The binder in this walk-through covers a patch of strands and neighboring loops on a bacterial mannose-6-phosphate isomerase type II C-terminal domain-containing protein. The patch mixes acidic and basic side chains with a few hydrophobic ones. The binder is a nanobody, whose three variable loops, CDR1 to CDR3, are held by a conserved framework.

Target sequence: MEKEMEKDVRPWGNFVVLGSFISSDGTQVVIKKITVNPGARLSLQSHQKRAENWVRVAGRGLAEVDGREVILKEGQSVFVPVGIKHRLTNTSSKEELVIIEVATGDFDESDIERFADDYGRLD

Starting nanobody: QVQLVESGGGLVQAGGSLRLSCAASGSTSNIFLMGWYRQAPGKQRDFLAVITSRGVIDYADSVKGRFTISRDNAKNTAYLQMNSLKVEDTAVYYCAALDRRRNKLDYWGQGTQVTVSS

Structure prediction before any mutation:
Amino acid sequence: MEKEMEKDVRPWGNFVVLGSFISSDGTQVVIKKITVNPGARLSLQSHQKRAENWVRVAGRGLAEVDGREVILKEGQSVFVPVGIKHRLTNTSSKEELVIIEVATGDFDESDIERFADDYGRLD
Amino acid sequence: QVQLVESGGGLVQAGGSLRLSCAASGSTSNIFLMGWYRQAPGKQRDFLAVITSRGVIDYADSVKGRFTISRDNAKNTAYLQMNSLKVEDTAVYYCAALDRRRNKLDYWGQGTQVTVSS
């Protein structure tokens, strides 16, 4: 089943777009499964036209949102407002961190500003 | 370049306590997160606790309530207070650190042995 979905591989792990739709008010909704390798983290980034909600479904980690650190806990969601700097970190040395992301707004993959990224993708 | 040195390990009877220290040296001004991990014989290195430079803390469920992580940012040192020790806590304990600009948890100490006897 996972091989039938488009997987986008990144230095820190991968993501899979699980689905998308347009809500009745015209807002685009995109749902992703994000998998972060042990000990890895994403670039510090922001998006100008979309917000995100994160729910941890496996593993262990933390989120940075607007300079605040939030431990990813079962039963909680983490909201990332439009324009706000954010980053996910997997604090496990052996297990994957798995997040479901619900993005809402005007979705464009090129809508990204990176502020810290040792993978060579800054600016 | 960050070097991490653990200390405070040793032999202790079950029910006892130990306090581990991890001193960071070198280019320490950008350390975001420090943490403790352990590796029992034949097992993978496992998460115990992390603390950020702002004092945000997470624990593994297996040690919550028995272990306390703390940090002195001025000394670039993290501590692990281990109480109510069990034989199952026997392992090599490793300190780790994450720099604000790095994308991996890739600064590790050499480890310190903790042995809990019944």
């Amino acid at each position: 089943m996972e091989k039938e979905m488009e997987k986008d591989v990144r230095p820190w792990g991968n993501f899979v777009v699980l689905g998308s739709f347009i809500s009745s008010d015209g807002t685009q909704v995109v749902i992703k499964k994000i998998t972060v390798n042990p000990g890895a983290r994403l670039s510090l980034q922001s998006h100008q036209k979309r917000a995100e909600n994160w729910v941890r479904v496996a593993g262990r980690g933390l989120a940075e949102v607007d300079g605040r650190e939030v431990i990813l806990k079962e039963g909680q969601s983490v909201f990332v407002p439009v324009g706000i700097k954010h980053r996910l970190t997997n604090t496990s040395s052996k297990e994957e961190l798995v997040i479901i992301e619900v993005a809402t707004g005007d979705f464009d993959e090129s809508d990204i500003e990176r502020f810290a990224d040792d993978y060579g993708r800054l600016d | 370049q960050v070097q991490l040195v653990e200390s405070g390990g040793g032999l202790v009877q079950a029910g006892g306590s130990l306090r581990l220290s991890c001193a960071a040296s070198g280019s320490t001004s950008n350390i975001f997160l420090m943490g403790w991990y352990r590796q029992a014989p034949g097992k993978q290195r496992d998460f115990l606790a992390v603390i950020t430079s702002r004092g945000v803390i997470d624990y593994a469920d297996s040690v919550k309530g028995r272990f306390t992580i703390s940090r002195d940012n001025a000394k670039n040192t993290a501590y692990l207070q281990m109480n109510s020790l069990k034989v199952e806590d026997t392992a090599v304990y490793y300190c780790a650190a994450l720099d604000r600009r790095r994308n991996k948890l890739d600064y590790w100490g050499q480890g310190t042995q903790v042995t809990v006897s019944s």

Residues are numbered sequentially along each chain, without an antibody numbering scheme. All structures and effects on binding are computed estimates, and none has been tested experimentally.

At the start, the binder's CDR1 and CDR2 lie against target L62, E64, E69, I71 and R60. Its framework meets the target loop from T91 to K94, while CDR3 runs along G39 and R41 and reaches D118 and Y119. Each mutant is compared with the parent sequence, meaning the best design so far, and every replacement is in the binder.

F32M, in CDR1, is computed to be flat for binding against the parent sequence. The phenylalanine rests against target L62, E64 and E69. Methionine keeps the glutamate contacts but lets go of L62, and binder V56 loses touch with E69. The aromatic ring seems to offer little that a flexible nonpolar chain cannot, and F32 stays.

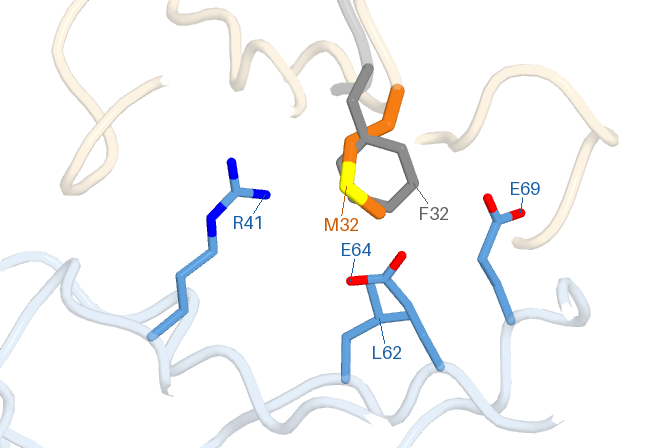
F32M beside target R41, L62, E64 and E69, with the old side chain in gray, the new one in orange and target residues in blue. The close-ups each come from a single predicted structure, whose polar contacts are dashed; some don't hold up in repeat predictions, and the text doesn't count them.

The modeling suggests that D58K, in CDR2, greatly loosens binding. The aspartate forms a salt bridge, a close pairing of opposite charges, with target R60 and also touches I71. The lysine mutant cannot be placed reliably on the target, so its contacts are unknown. A positive charge facing R60 plausibly turns attraction into repulsion.

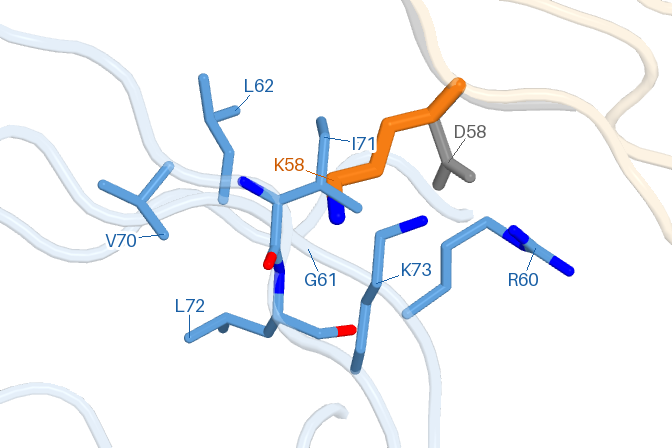
D58K laid onto the earlier design's pose, with target residues including R60, L62 and I71.

L98F/R100E, in CDR3, appears beneficial to predicted binding. Binder L98 touches only target R41, whereas the larger phenylalanine spreads across G39, R41 and T89. R100 hydrogen-bonds through its backbone to target R41 and R87. Glutamate retains the backbone bond to R87 and adds a salt bridge to it, though it also comes near the like charge of target E64. Broader packing and better charge pairing are both reasonable explanations, and this mutant cannot separate them. Both replacements enter the parent sequence.

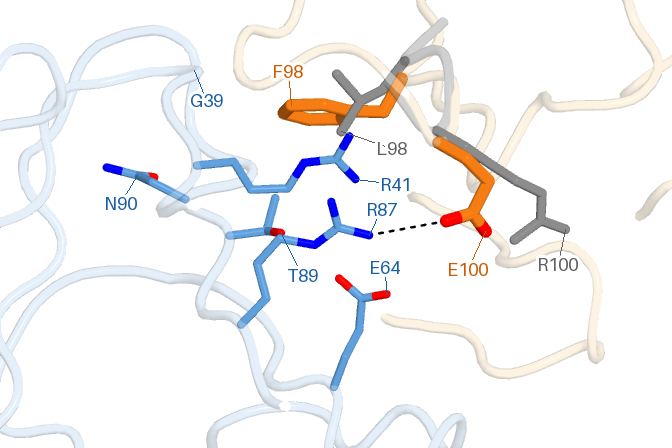
L98F/R100E with target G39, R41, E64, R87, T89 and N90.

Computed against this new parent, V56K in CDR2 is negative for binding. Valine lies against target E69 and I71, while lysine keeps only E69 and forms no salt bridge with it. The likely cost is the lost hydrophobic contact with I71. An opposite charge nearby does not guarantee a useful pairing, and V56 is retained.

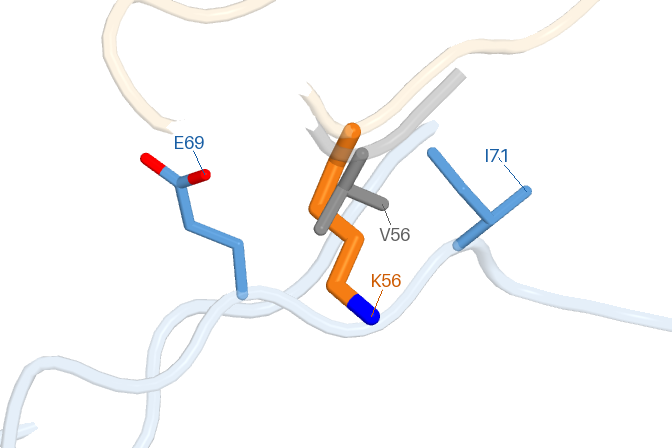
V56K with target E69 and I71.

D58N is modeled to weaken binding sharply. Asparagine is nearly the shape of the CDR2 aspartate that pairs with target R60 and touches I71, but it is neutral, and no dependable complex emerges. Repulsion therefore cannot be the whole story at this position, where the negative charge itself seems to matter.

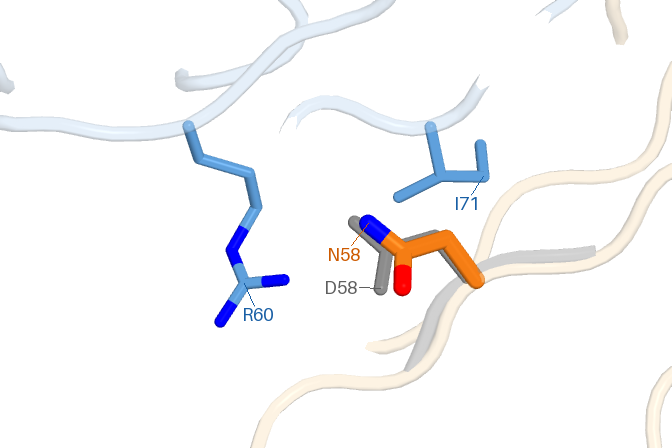
D58N superimposed on the earlier design's pose, near target R60 and I71.

R102G/N103Y, in CDR3, appears inconsequential for predicted binding. In the parent sequence, binder R102 and N103 both hydrogen-bond through their backbones to target R41, and N103 also bonds to D117 and Y119. The glycine only grazes R41 and D118, and the tyrosine only grazes D117 and D118. Binder E100 loses its salt bridge to R87 but also escapes the like charge of E64. The contacts do not explain why so much can be lost at so little cost, and the pair is not kept.

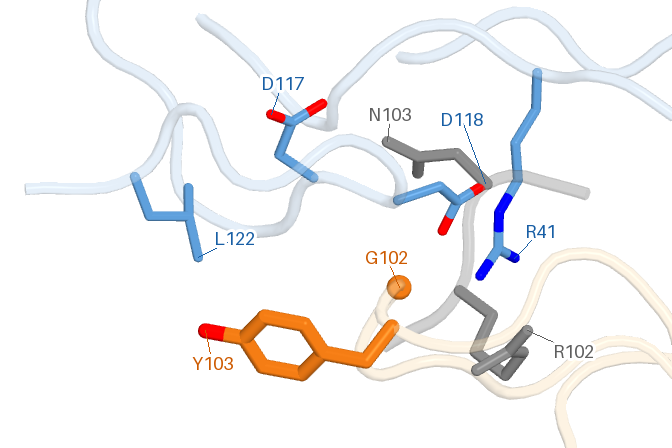
R102G/N103Y with target R41, D117, D118 and L122, the old binder laid onto the new pose.

The computed outcome for D58T is strongly negative for binding. Threonine offers this CDR2 site a hydroxyl and a methyl group that might suit target I71, but no charge for R60, and the mutant has no trustworthy placement. Lysine, asparagine and threonine differ widely, so their shared result points to the missing carboxylate.

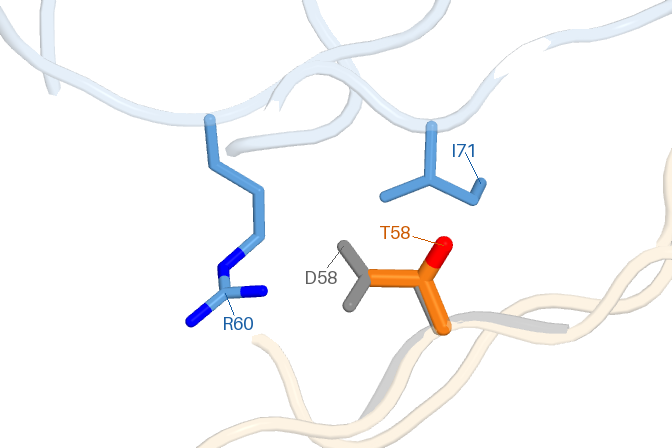
D58T set onto the earlier design's pose, beside target R60 and I71.

The modeled complex suggests that S53R, in CDR2, tightens binding. Neither serine nor arginine makes a steady contact with the target, so the contacts leave this gain unexplained. An effect on loop shape or a longer-range attraction to the acidic residues is conceivable, but only a guess. R53 joins the parent sequence.

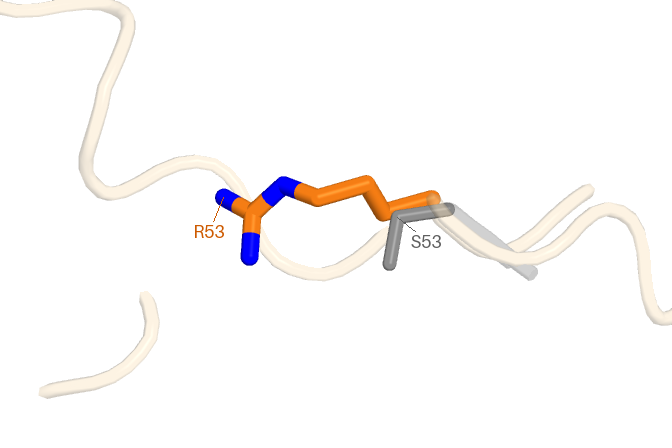
S53R, with no target residue close enough to be drawn.

N103D appears very detrimental to predicted binding. This CDR3 asparagine hydrogen-bonds to target R41, D117 and Y119 and nestles against D118. Aspartate keeps only the D118 contact, and over in CDR1, F32 comes away from target L62, E64 and E69. A negative charge beside D117 and D118 probably repels the loop and shifts the binder. That reading fits the earlier mutant, in which a neutral tyrosine, accompanied by R102G, shed similar bonds without a penalty.

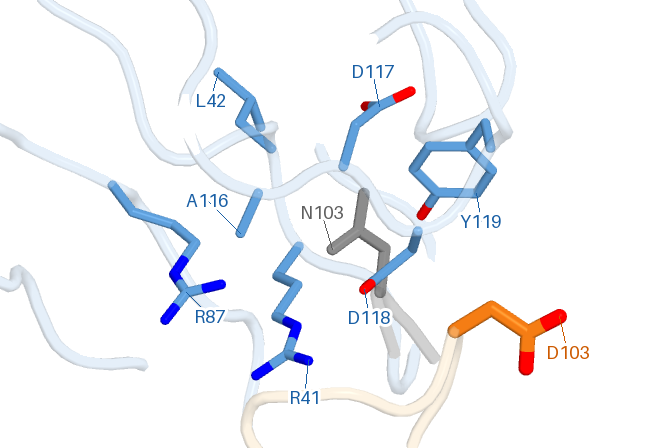
N103D among target residues including R41, D117, D118 and Y119.

K104R, in CDR3, comes out flat for computed binding. Lysine only brushes target G39 and A40, and arginine adds a faint contact with Y119. Elsewhere, binder R54 approaches the like charge of target R68. Keeping the same charge at such a lightly engaged position seems to change little, and K104 stays.

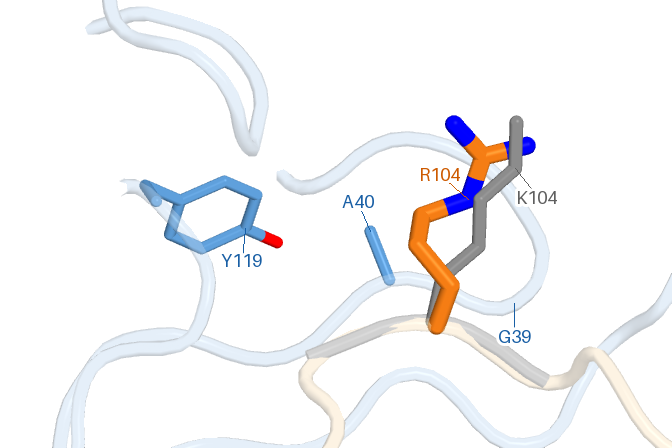
K104R with target G39, A40 and Y119.

T52H/I57V, in CDR2, is predicted to loosen binding severely. Binder T52 sits against target E69, while I57 hardly reaches I71, and the mutant yields no reliable complex. A histidine ring may be too bulky for the threonine's place, but the shorter valine could also disturb the loop, so neither can be blamed alone. The parent sequence stands.

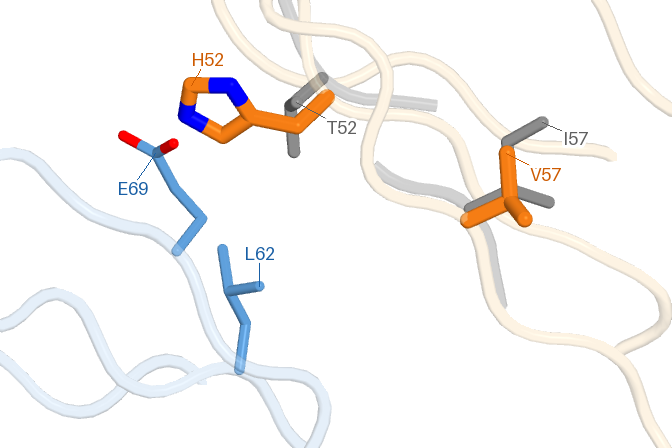
T52H/I57V with target L62 and E69.

F32D, in CDR1, appears beneficial to modeled binding. The ring's contacts with target L62, E64 and E69 give way to salt bridges with R41 and R87, while neighboring binder L33 takes up the contact with L62. In CDR3, N103 gains a hydrogen bond to the backbone of target L42, and E100 and R102 lose their backbone bonds to R41. The new salt bridges seem to outweigh these losses and the closeness of the negative E64. Methionine had hinted that the ring was dispensable, and aspartate suggests that the position is better used to reach the arginines. D32 is carried forward.

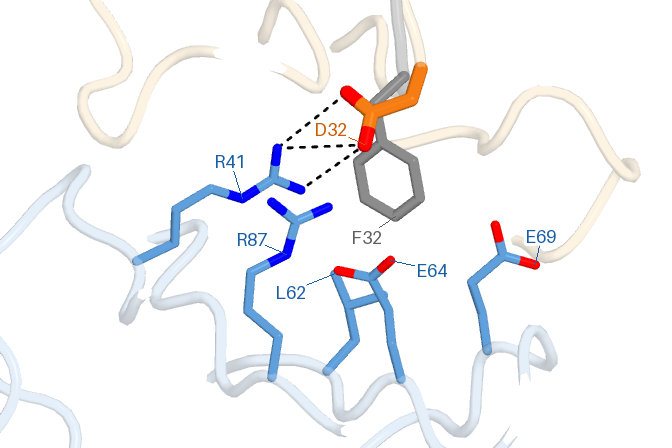
F32D with target R41, L62, E64, E69 and R87.

Against the updated parent sequence, Y59V/K104R is computed to be neutral for binding. Binder Y59, just after the CDR2 aspartate, hydrogen-bonds through its backbone to target R60, whereas valine makes only glancing contact. In CDR3, arginine skims target G39 and Y119 as lysine does, and also P11. Neither replacement is adopted.

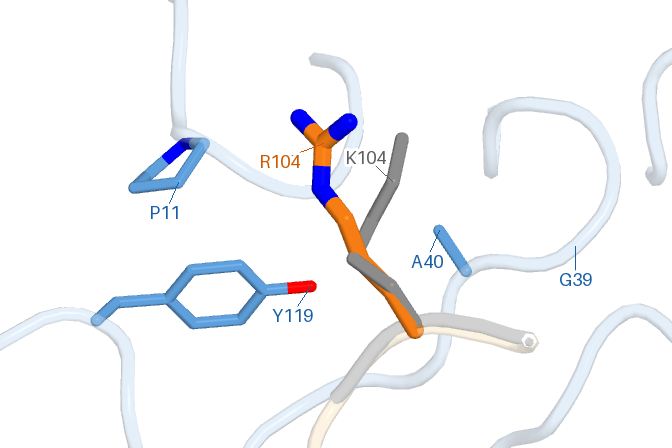
The K104R replacement with target P11, G39, A40 and Y119.

The modeled complex suggests that R54H/Y59V leaves binding about the same. In CDR2, R54 of the parent forms a salt bridge with target E69. Histidine instead lies against E69 and hydrogen-bonds to it, and binder T52 adds a hydrogen bond to the same glutamate, which may compensate. Valine again gives up the backbone bond to R60, and the parent sequence is unchanged.

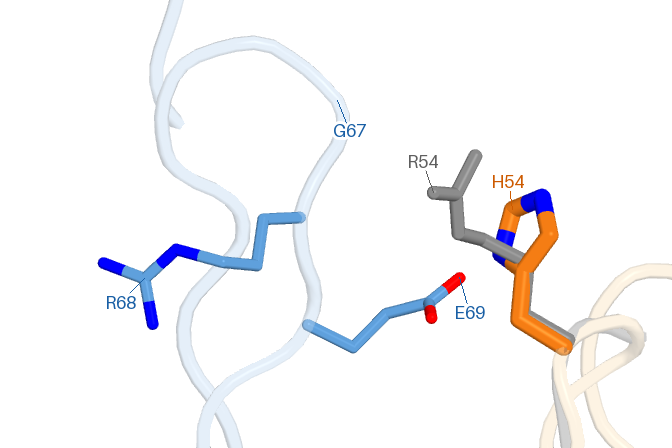
The R54H replacement with target G67, R68 and E69.

K104R alone, now in the D32 background, appears inconsequential for predicted binding. Where lysine lightly touches target G39 and Y119, arginine hydrogen-bonds to the backbone of P11. The bond earns the replacement no place in the parent sequence, perhaps because water satisfies such peripheral polar groups equally well.

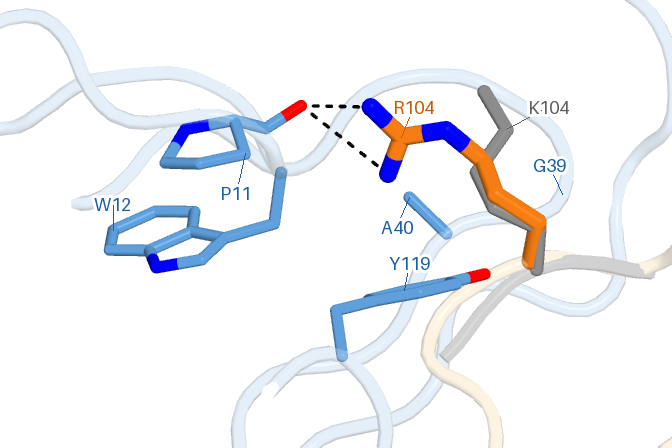
K104R near target P11, W12, G39, A40 and Y119.

R54H by itself is flat for computed binding. The salt bridge to target E69 is again exchanged for packing and hydrogen bonds from binder H54 and T52. E69 seems as content with these partners as with a full positive charge, and R54 remains.

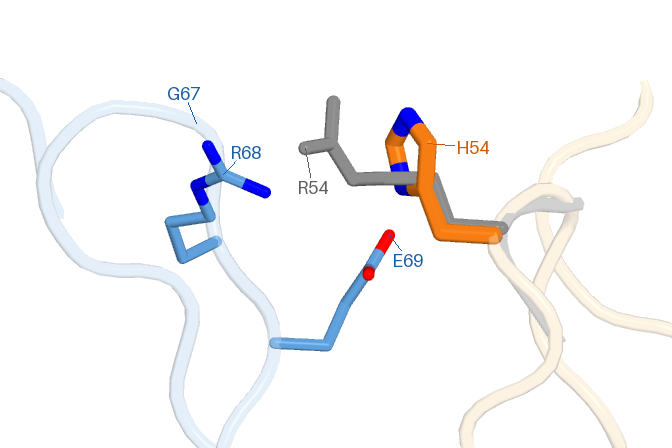
R54H beside target G67, R68 and E69.

Y59V alone makes no appreciable difference to modeled binding and is not kept. The backbone hydrogen bond to target R60 again fades to a slight touch, so it appears to matter much less than the salt bridge from binder D58. These single replacements also argue that the neutral Y59V pairs were not hiding a gain canceled by a loss.

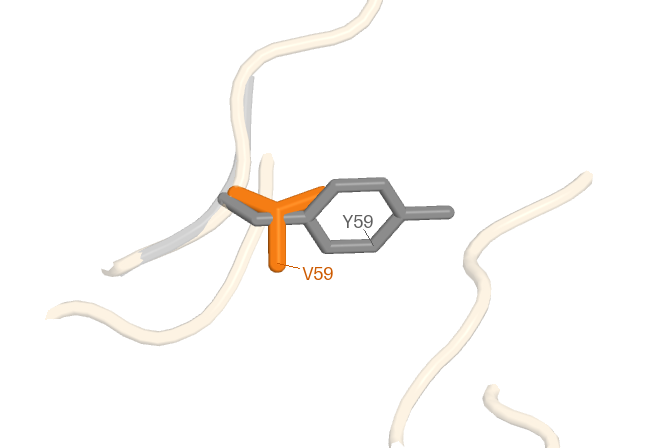
Y59V, with no target residue near enough to appear.

The best design overall carries F32D/S53R/L98F/R100E. It is predicted to bind far better than the starting nanobody, and its interface is modeled with confidence.

Final nanobody: QVQLVESGGGLVQAGGSLRLSCAASGSTSNIDLMGWYRQAPGKQRDFLAVITRRGVIDYADSVKGRFTISRDNAKNTAYLQMNSLKVEDTAVYYCAAFDERRNKLDYWGQGTQVTVSS

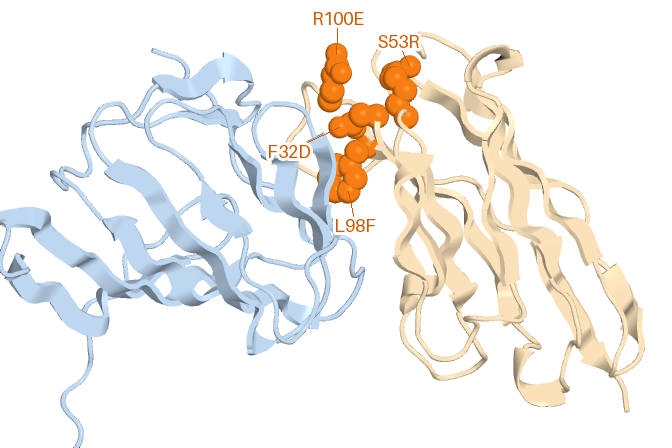
The whole final complex, with the target in pale blue, the binder in pale orange and side chains that differ from the start as orange spheres.

For this target, the predictions favor acidic side chains facing the arginines: binder D58 against R60, and D32 against R41 and R87. They favor F98 over target G39, R41 and T89 together with E100, although the two were only tried as a pair and E100 holds R87 by just a backbone bond in the final model. Compact, hydrophobic V56 suits target I71, and neutral N103 suits the acidic D117 and D118. R53 is favored for reasons the contacts do not reveal. The framework residues Y37, Q44, R45, D46 and F47 hold the target's T91 to K94 loop throughout the comparison of start and finish, but their importance is untested.

Binder positions 54, 59 and 104 tolerate the replacements tried without predicted gain. The changes to avoid are removing the negative charge at 58, adding one at 103, placing lysine at 56, and combining T52H with I57V.